A helical minibinder against a Streptomyces SUKH-3 protein

An exposed tryptophan, set in a loop beside an aspartate, was the landmark of this site on the SUKH-3 domain-containing protein of Streptomyces boninensis. The binder was a 69-residue miniprotein that laid two helices across it. Every structure and binding outcome described here was predicted by computation, and none was measured.

Target sequence: MQKSGPGQRWSAETERRLREMGWYPGRSVPTAEWQRALQEHDEFEINPAAQHFLEEFGGLSVTLVLTDSIKPIRSEVSIDPTLAQWDQEIFDTLSRQAGAALYPLGMIYNRNSYLGMTPTGSVYEGMDEAHLLAETGDQALEKILDRNP

Starting binder: MEDEEELKEEYREFREFQREVRREYLALLAELGIDPSNPDALQILFDLSEIESRIRDYMRYRRRRRRRR

In silico complex, binder last:
Amino acid sequence: MQKSGPGQRWSAETERRLREMGWYPGRSVPTAEWQRALQEHDEFEINPAAQHFLEEFGGLSVTLVLTDSIKPIRSEVSIDPTLAQWDQEIFDTLSRQAGAALYPLGMIYNRNSYLGMTPTGSVYEGMDEAHLLAETGDQALEKILDRNP
Amino acid sequence: MEDEEELKEEYREFREFQREVRREYLALLAELGIDPSNPDALQILFDLSEIESRIRDYMRYRRRRRRRR
Repeated sequence: MQKSGPGQRWSAETERRLREMGWYPGRSVPTAEWQRALQEHDEFEINPAAQHFLEEFGGLSVTLVLTDSIKPIRSEVSIDPTLAQWDQEIFDTLSRQAGAALYPLGMIYNRNSYLGMTPTGSVYEGMDEAHLLAETGDQALEKILDRNP
Repeated sequence: MEDEEELKEEYREFREFQREVRREYLALLAELGIDPSNPDALQILFDLSEIESRIRDYMRYRRRRRRRR
């Protein structure tokens, strides 16, 4: 496992996985449809940090293969805010625990954990309990995508 | 509006039930001293999330059909 050095956003392994997912430098996608979907039945309001993160990484997914065992286990990572549709109550609890309104980014751990971003760009993960995953979206991606046994 | 609120309530009840099952499973692993990252234990956890996803898709499908009547 390589760690990112000074001036790099990610380790070589994390960047490789991001590129396999379809990320490239300068990627920017519209977020309006996700915002609309999350306002149709819910009350999520996007913040600028989440907006910037989703413009660069939204819509990307990958299935990680956990190979440290005899039997490979597949774990989905999906950056798709609409996975939180109708889950306002769960996010209200997670936001209360985080101390800030979380905007949905997607799910990890094969849909066992939501990802949410605060207005300052910190990323939390959780279903019942919110855990600070990282202080920035870049750091969160490093932790999520460099998860090899 | 009334149909949507009923579907939302059914969804909320389902989500709470699923979260409860997940919590009970993890508590059982802890009681038995089984590491949740154990591959067999992890597969069961992921199977639970797959079932949840299928039911969630079905409930969203039901909503769309009601709205199009």

The binder's helix 1 ran from target H41 and W86 past the acidic D87, E89 and D128. Helix 2 began near target I73, crossed the stretch from Y109 to N112 and returned to W86. Each variant was made from the best design so far, the parent, and replaced it only if predicted to bind better.

1. The first variant was I44V+F46L+E52W, all in helix 2. Binder F46 had rested against target I73, R74, S75, Y109 and N110, while I44 and E52 had no lasting contact. Given these mutations, the model expected diminished binding. L46 kept target I73, Y109 and N110 but no longer reached R74 or S75, and the other new residues stayed off the interface. The missing ring was the likeliest cause, though it was not tested alone here.

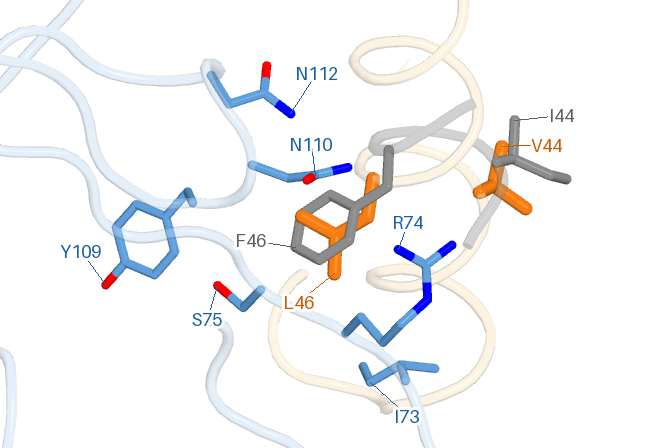
F46L and I44V near target I73, Y109 and N110, with old side chains gray, new ones orange and target residues blue. In every panel, a dashed line is a polar contact in that particular model; a bond that most other predictions lack is treated as absent in the text.

2. E4K+L7A+Y11R altered the start of helix 1. Binder E4 had hydrogen-bonded to target H41, L7 and Y11 had leaned on target W86, and Y11 had also bonded to target D87. The predicted binding call was a large loss. The binder could no longer be placed reliably. Stripping nonpolar cover from the tryptophan may have been responsible, but the mutations could not be separated.

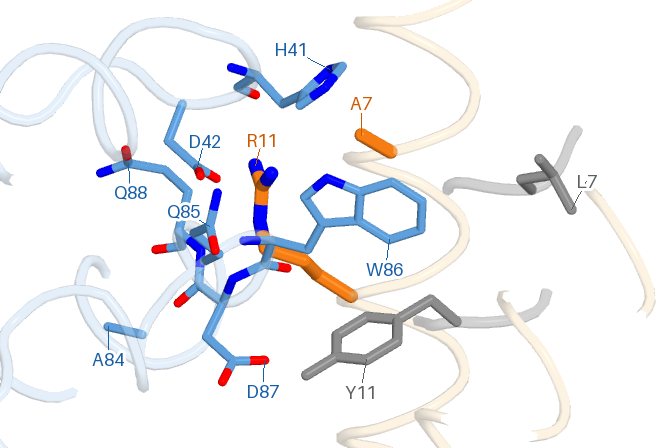
Y11R and L7A, laid onto the parent's pose, near target H41, W86 and D87.

3. R60E reversed the charge of a helix 2 arginine that had hydrogen-bonded to target Q85. Under this mutation, predicted affinity went down. The glutamate only grazed target Q85 and W86, and binder Y11 lost its bond to target D87. A shorter, acidic side chain probably could not replace a long hydrogen-bond donor.

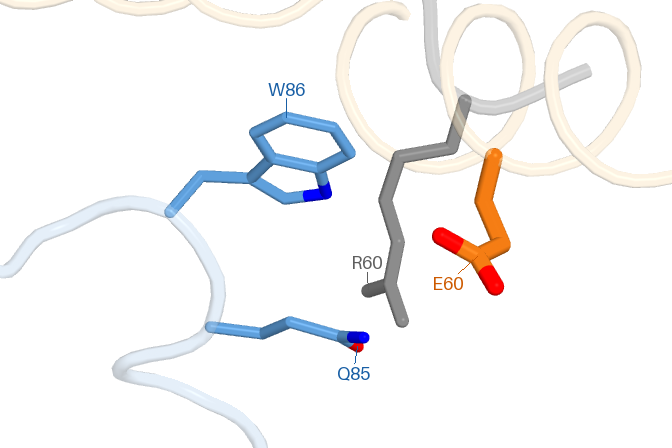
R60E beside target Q85 and W86.

4. R15E+L42M+E50Q involved both helices. Binder R15 had formed a salt bridge with target D87 and a hydrogen bond with Y114; binder L42 had lain against target I73 and Y109, and E50 had no regular partner. Introducing the set sharply decreased modelled affinity, and no dependable complex emerged. A glutamate facing target D87 was the obvious suspect, although the other mutations may have contributed.

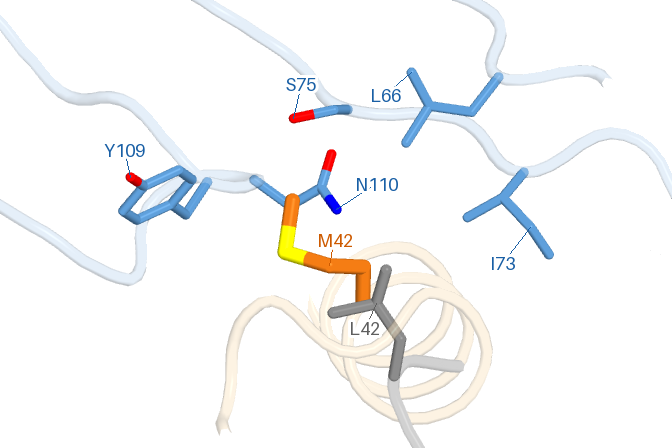
L42M near target L66, I73 and Y109.

5. F46Y added a hydroxyl to the helix 2 ring seated among target I73, R74, S75, Y109 and N110. Given F46Y, binding was expected to weaken. The tyrosine kept those neighbours and hydrogen-bonded to target S75, but binder L42 came away from target Y109, and binder Q43 from target I73. Accommodating the hydroxyl apparently cost more in nearby packing than the bond repaid.

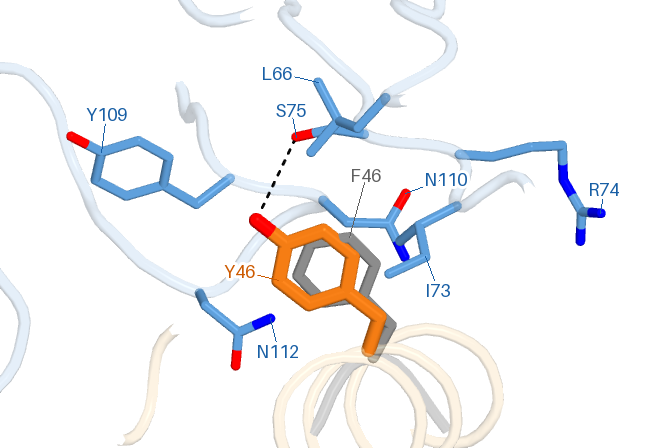
F46Y among target I73, S75, Y109 and N110.

6. L45F enlarged a helix 2 leucine that had sat against target N112. The computed call was a heavy loss of binding. The predicted placement became too uncertain to read contacts from; a rigid ring may simply have fitted this space poorly.

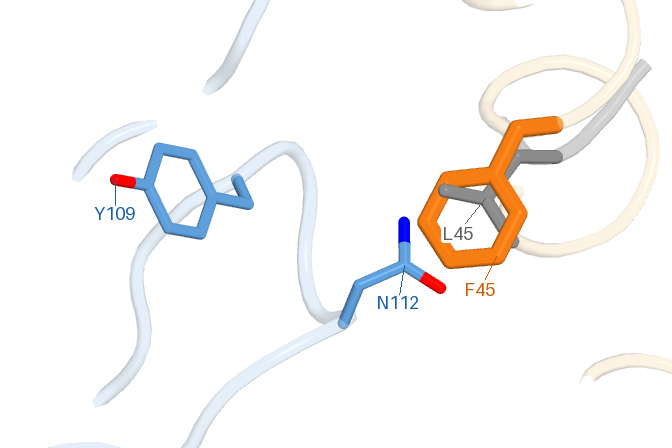
L45F beside target Y109 and N112.

7. L7Y replaced a helix 1 leucine that had touched target W86. Under L7Y, modelled affinity fell. The tyrosine still lay against the tryptophan and nothing else changed, so the contacts did not explain the decline.

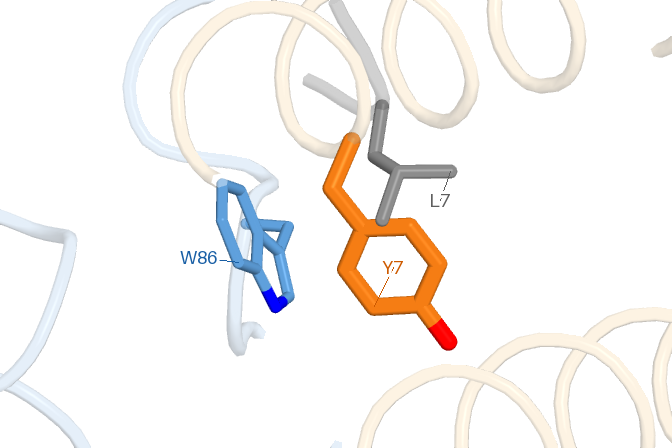
L7Y next to target W86.

8. Next came Y11F+R19N+L42Q. Binder Y11 had touched target W86 and bonded to D87. Binder R19 had stretched over target I90 and M127 to pair with D128, and binder L42 had covered target I73 and Y109. Introducing these mutations greatly reduced predicted affinity and left no trustworthy pose. Any of the losses, whether hydroxyl, charge or nonpolar surface, could have mattered.

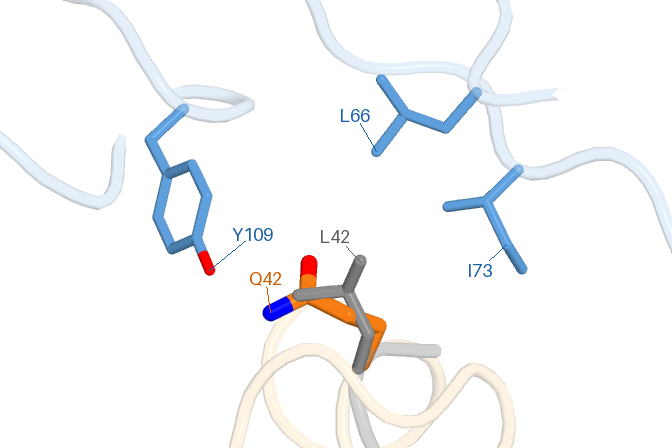
L42Q, laid onto the parent's pose, near target L66, I73 and Y109.

9. R22A truncated a helix 1 arginine that had hydrogen-bonded to target N112. The predicted call was a large loss, with no well-defined binding mode. Alanine could offer neither reach nor hydrogen bonding, and the positive charge may also have been useful near target D128.

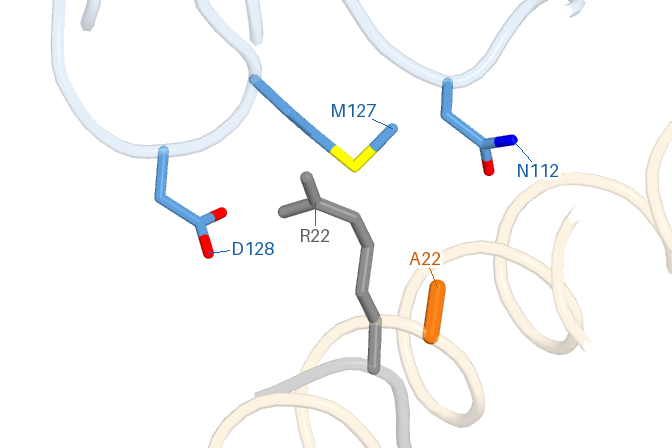
R22A near target N112, M127 and D128.

10. R63Y, late in helix 2, replaced an arginine that had paired with target E40, hydrogen-bonded to H41 and lain against H41 and W86. Given R63Y, the model expected improved binding, and this variant became the parent. The tyrosine preserved the contacts with both target rings, while binder R67 took over the salt bridge to target E40. An aromatic side chain probably suited these neighbours, and the charge pairing was not sacrificed.

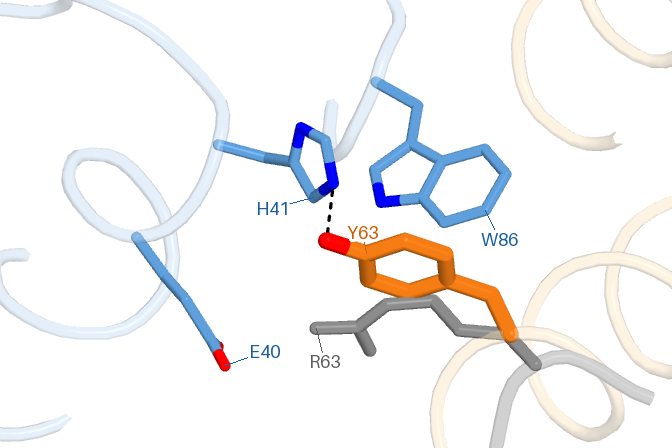
R63Y with target E40, H41 and W86.

11. L45Y changed the helix 2 leucine, which in the new parent touched target Y109 and N112. The computed binding call was a steep loss. Y45 retained only N112. Helix 2 picked up contacts elsewhere, but binder R19 left target I90 and M127, and binder R23 lost its salt bridge to target D128. As with phenylalanine, the ring seemed to disturb how the whole binder sat.

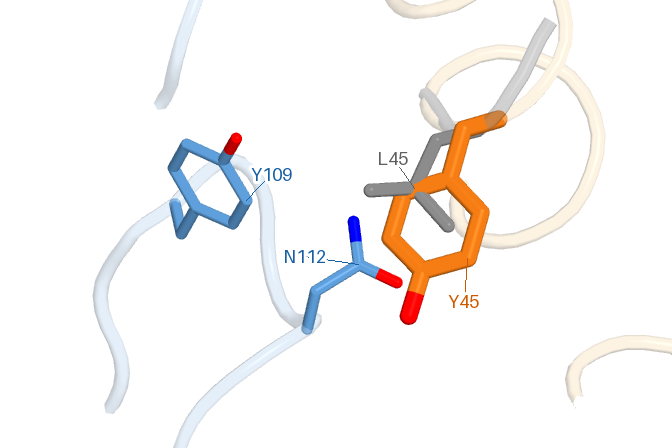
L45Y beside target Y109 and N112.

12. E16R+Q18H+E50D changed two helix 1 residues without stable target partners and a helix 2 glutamate bonded to target N110. Under these mutations, predicted affinity rose, and all three were carried forward. Binder R16 formed a salt bridge with target E89, D50 kept the bond to target N110, and H18 merely brushed target M127. Binder R22 also gained hydrogen bonds to target N112, and binder S53 met target R111. Turning an acid into a base opposite E89 was a plausible explanation, but no variant isolated it.

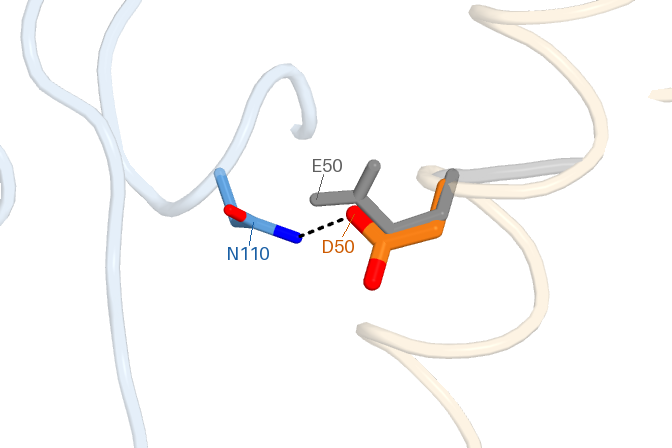
E50D next to target N110.

13. P39T+L45E+Y63D spanned helix 2. Binder P39 had skimmed target I73, L45 had rested on target N112, and Y63 had engaged target H41 and W86. Introducing the trio markedly decreased computed affinity. The binder shifted, none of the new residues held a contact, and binder F46 slipped off target R74 and S75. Putting carboxylates at two packing positions, against an already acidic site, probably drove the move.

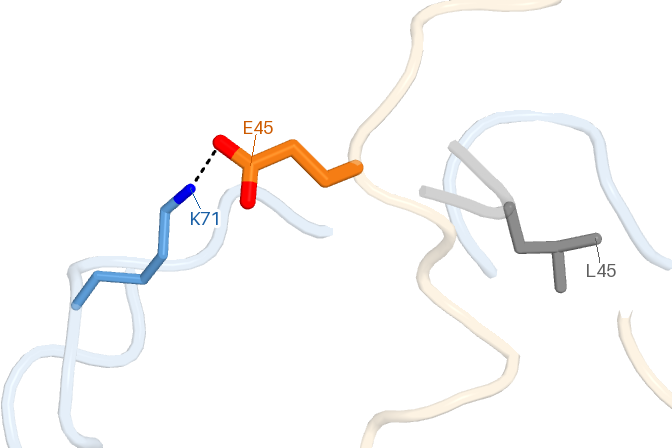
L45E near target K71, with the parent laid onto the variant's pose.

14. S49G removed a helix 2 side chain that had hydrogen-bonded to target N110, including its backbone, and to N112. Given S49G, weaker binding was expected. Glycine made only glancing contact there, and a new bond from the binder's L45 backbone to target N112 evidently did not compensate. The lost hydroxyl likely mattered, perhaps along with glycine's poor helix propensity.

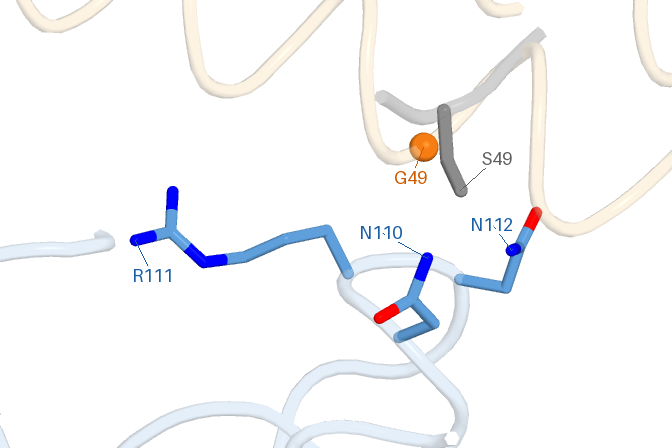
S49G beside target N110, R111 and N112.

15. F46L was now made alone. The binder's phenylalanine had covered target I73, R74, S75, Y109 and N110, with its backbone bonded to N110. The predicted call was a large loss. Leucine scarcely reached that surface, and binder L45 stopped packing against target N112. This supported the suspicion from the first variant that the patch needed a broad, flat side chain.

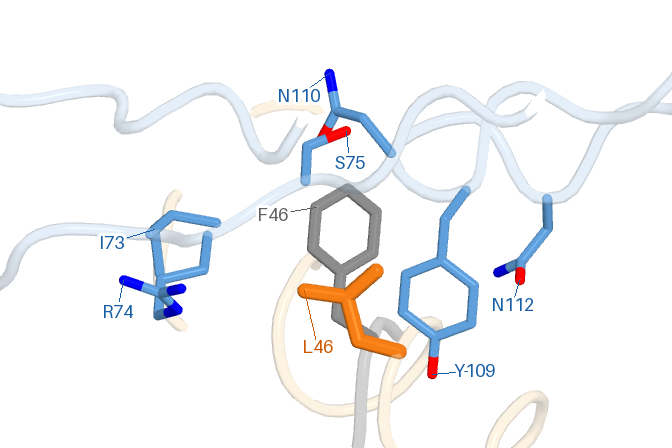
F46L among target I73, R74, S75, Y109 and N110.

16. F46Y+D50N+S53T followed one face of helix 2, where F46 had occupied that same patch, D50 had bonded to target N110 and S53 had touched target R111. Under this combination, modelled affinity dropped sharply. N50 and T53 kept their predecessors' contacts, Y46 traded target R74 for L66 and N112, and binder R23 no longer lay against target D128. Tyrosine had been unfavorable alone, but these modest rearrangements did not explain so large a fall.

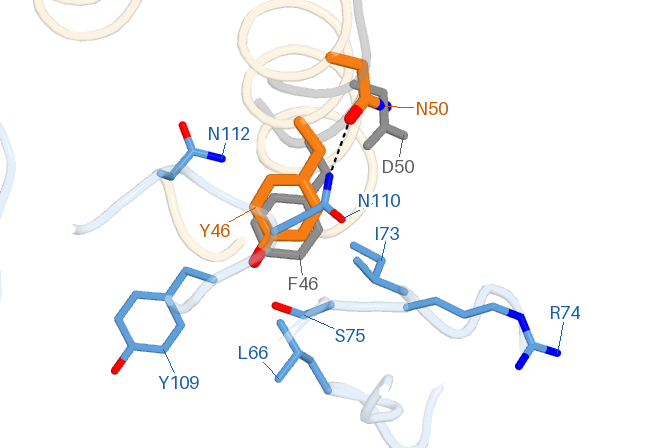
F46Y and D50N near target I73, Y109, N110 and N112.

17. L45S put a small polar residue in place of the helix 2 leucine lying against target N112. Introducing it lowered predicted affinity. The serine hardly met N112, and binder R22 lost its bond to that residue's backbone. Taken with the aromatic variants, this suggested that leucine filled the space about as fully as it allowed.

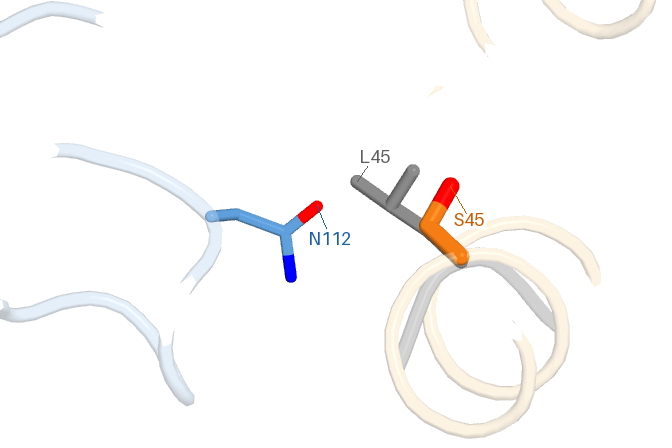
L45S next to target N112.

18. K8R exchanged a helix 1 lysine that had lain against target H41 and W86. Given K8R, the model expected stronger binding, and the variant became the parent. Arginine kept both contacts and added a hydrogen bond to target H41, while binder R12 bonded to the backbone of target W86. These gains apparently outweighed the loss of binder Y11's bond to target D87, R60's bond to the target Q85 backbone and Y63's packing against target H41.

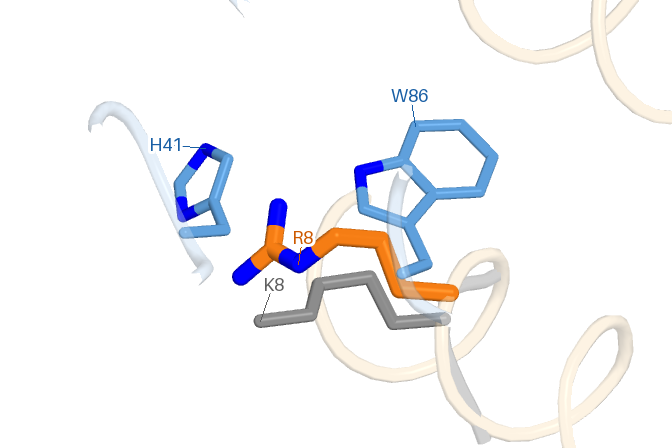
K8R with target H41 and W86.

19. R12F replaced the helix 1 arginine that had bonded to the backbone of target W86. The computed binding call was a large loss. Phenylalanine settled against W86, but the hydrogen bond was gone and binder R19 came off target M127. Ring packing seemed a poor substitute for a charged donor beside this acidic stretch.

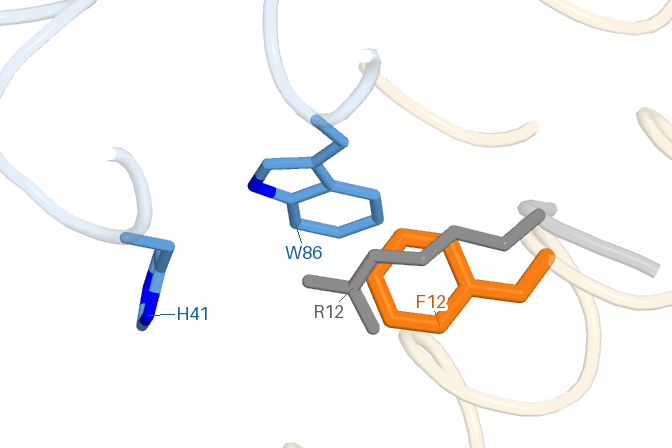
R12F near target H41 and W86.

The best design overall was variant 18, which carried K8R+E16R+Q18H+E50D+R63Y. It was predicted to bind far better than the starting binder, with a confidently modelled interface.

Final binder: MEDEEELREEYREFRRFHREVRREYLALLAELGIDPSNPDALQILFDLSDIESRIRDYMRYRYRRRRRR

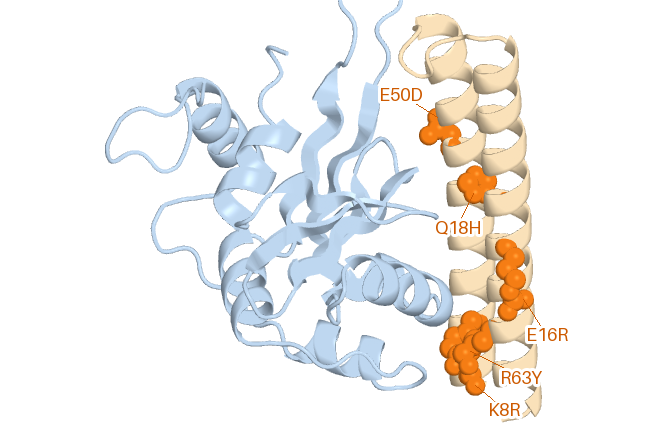
The final complex, with the target pale blue, the binder pale orange and side chains that differ from the start as orange spheres.

The predictions favored a helix 1 lined with arginines facing the target's acids: binder R15 at target D87, R16 at target E89, and R19, R22 and R23 around target D128. Near target H41 and W86, they favored side chains that could both pack and hydrogen-bond, namely arginine at binder position 8 and tyrosine at 63. Binder Y11 rested on the tryptophan, R12 reached its backbone, and R67 paired with target E40.

On helix 2, the predictions favored close fit: phenylalanine at 46, flanked by L42, on the target patch around I73 and Y109; leucine at 45 against target N112; and serine at 49 bonding to target N110 and N112. Farther along, binder R56 and R60 bonded to the target backbone. The changes to avoid in the binder were a ring or a small polar residue at 45, leucine or tyrosine at 46, glycine at 49, tyrosine at 7, and giving up the arginines at 12, 22 or 60.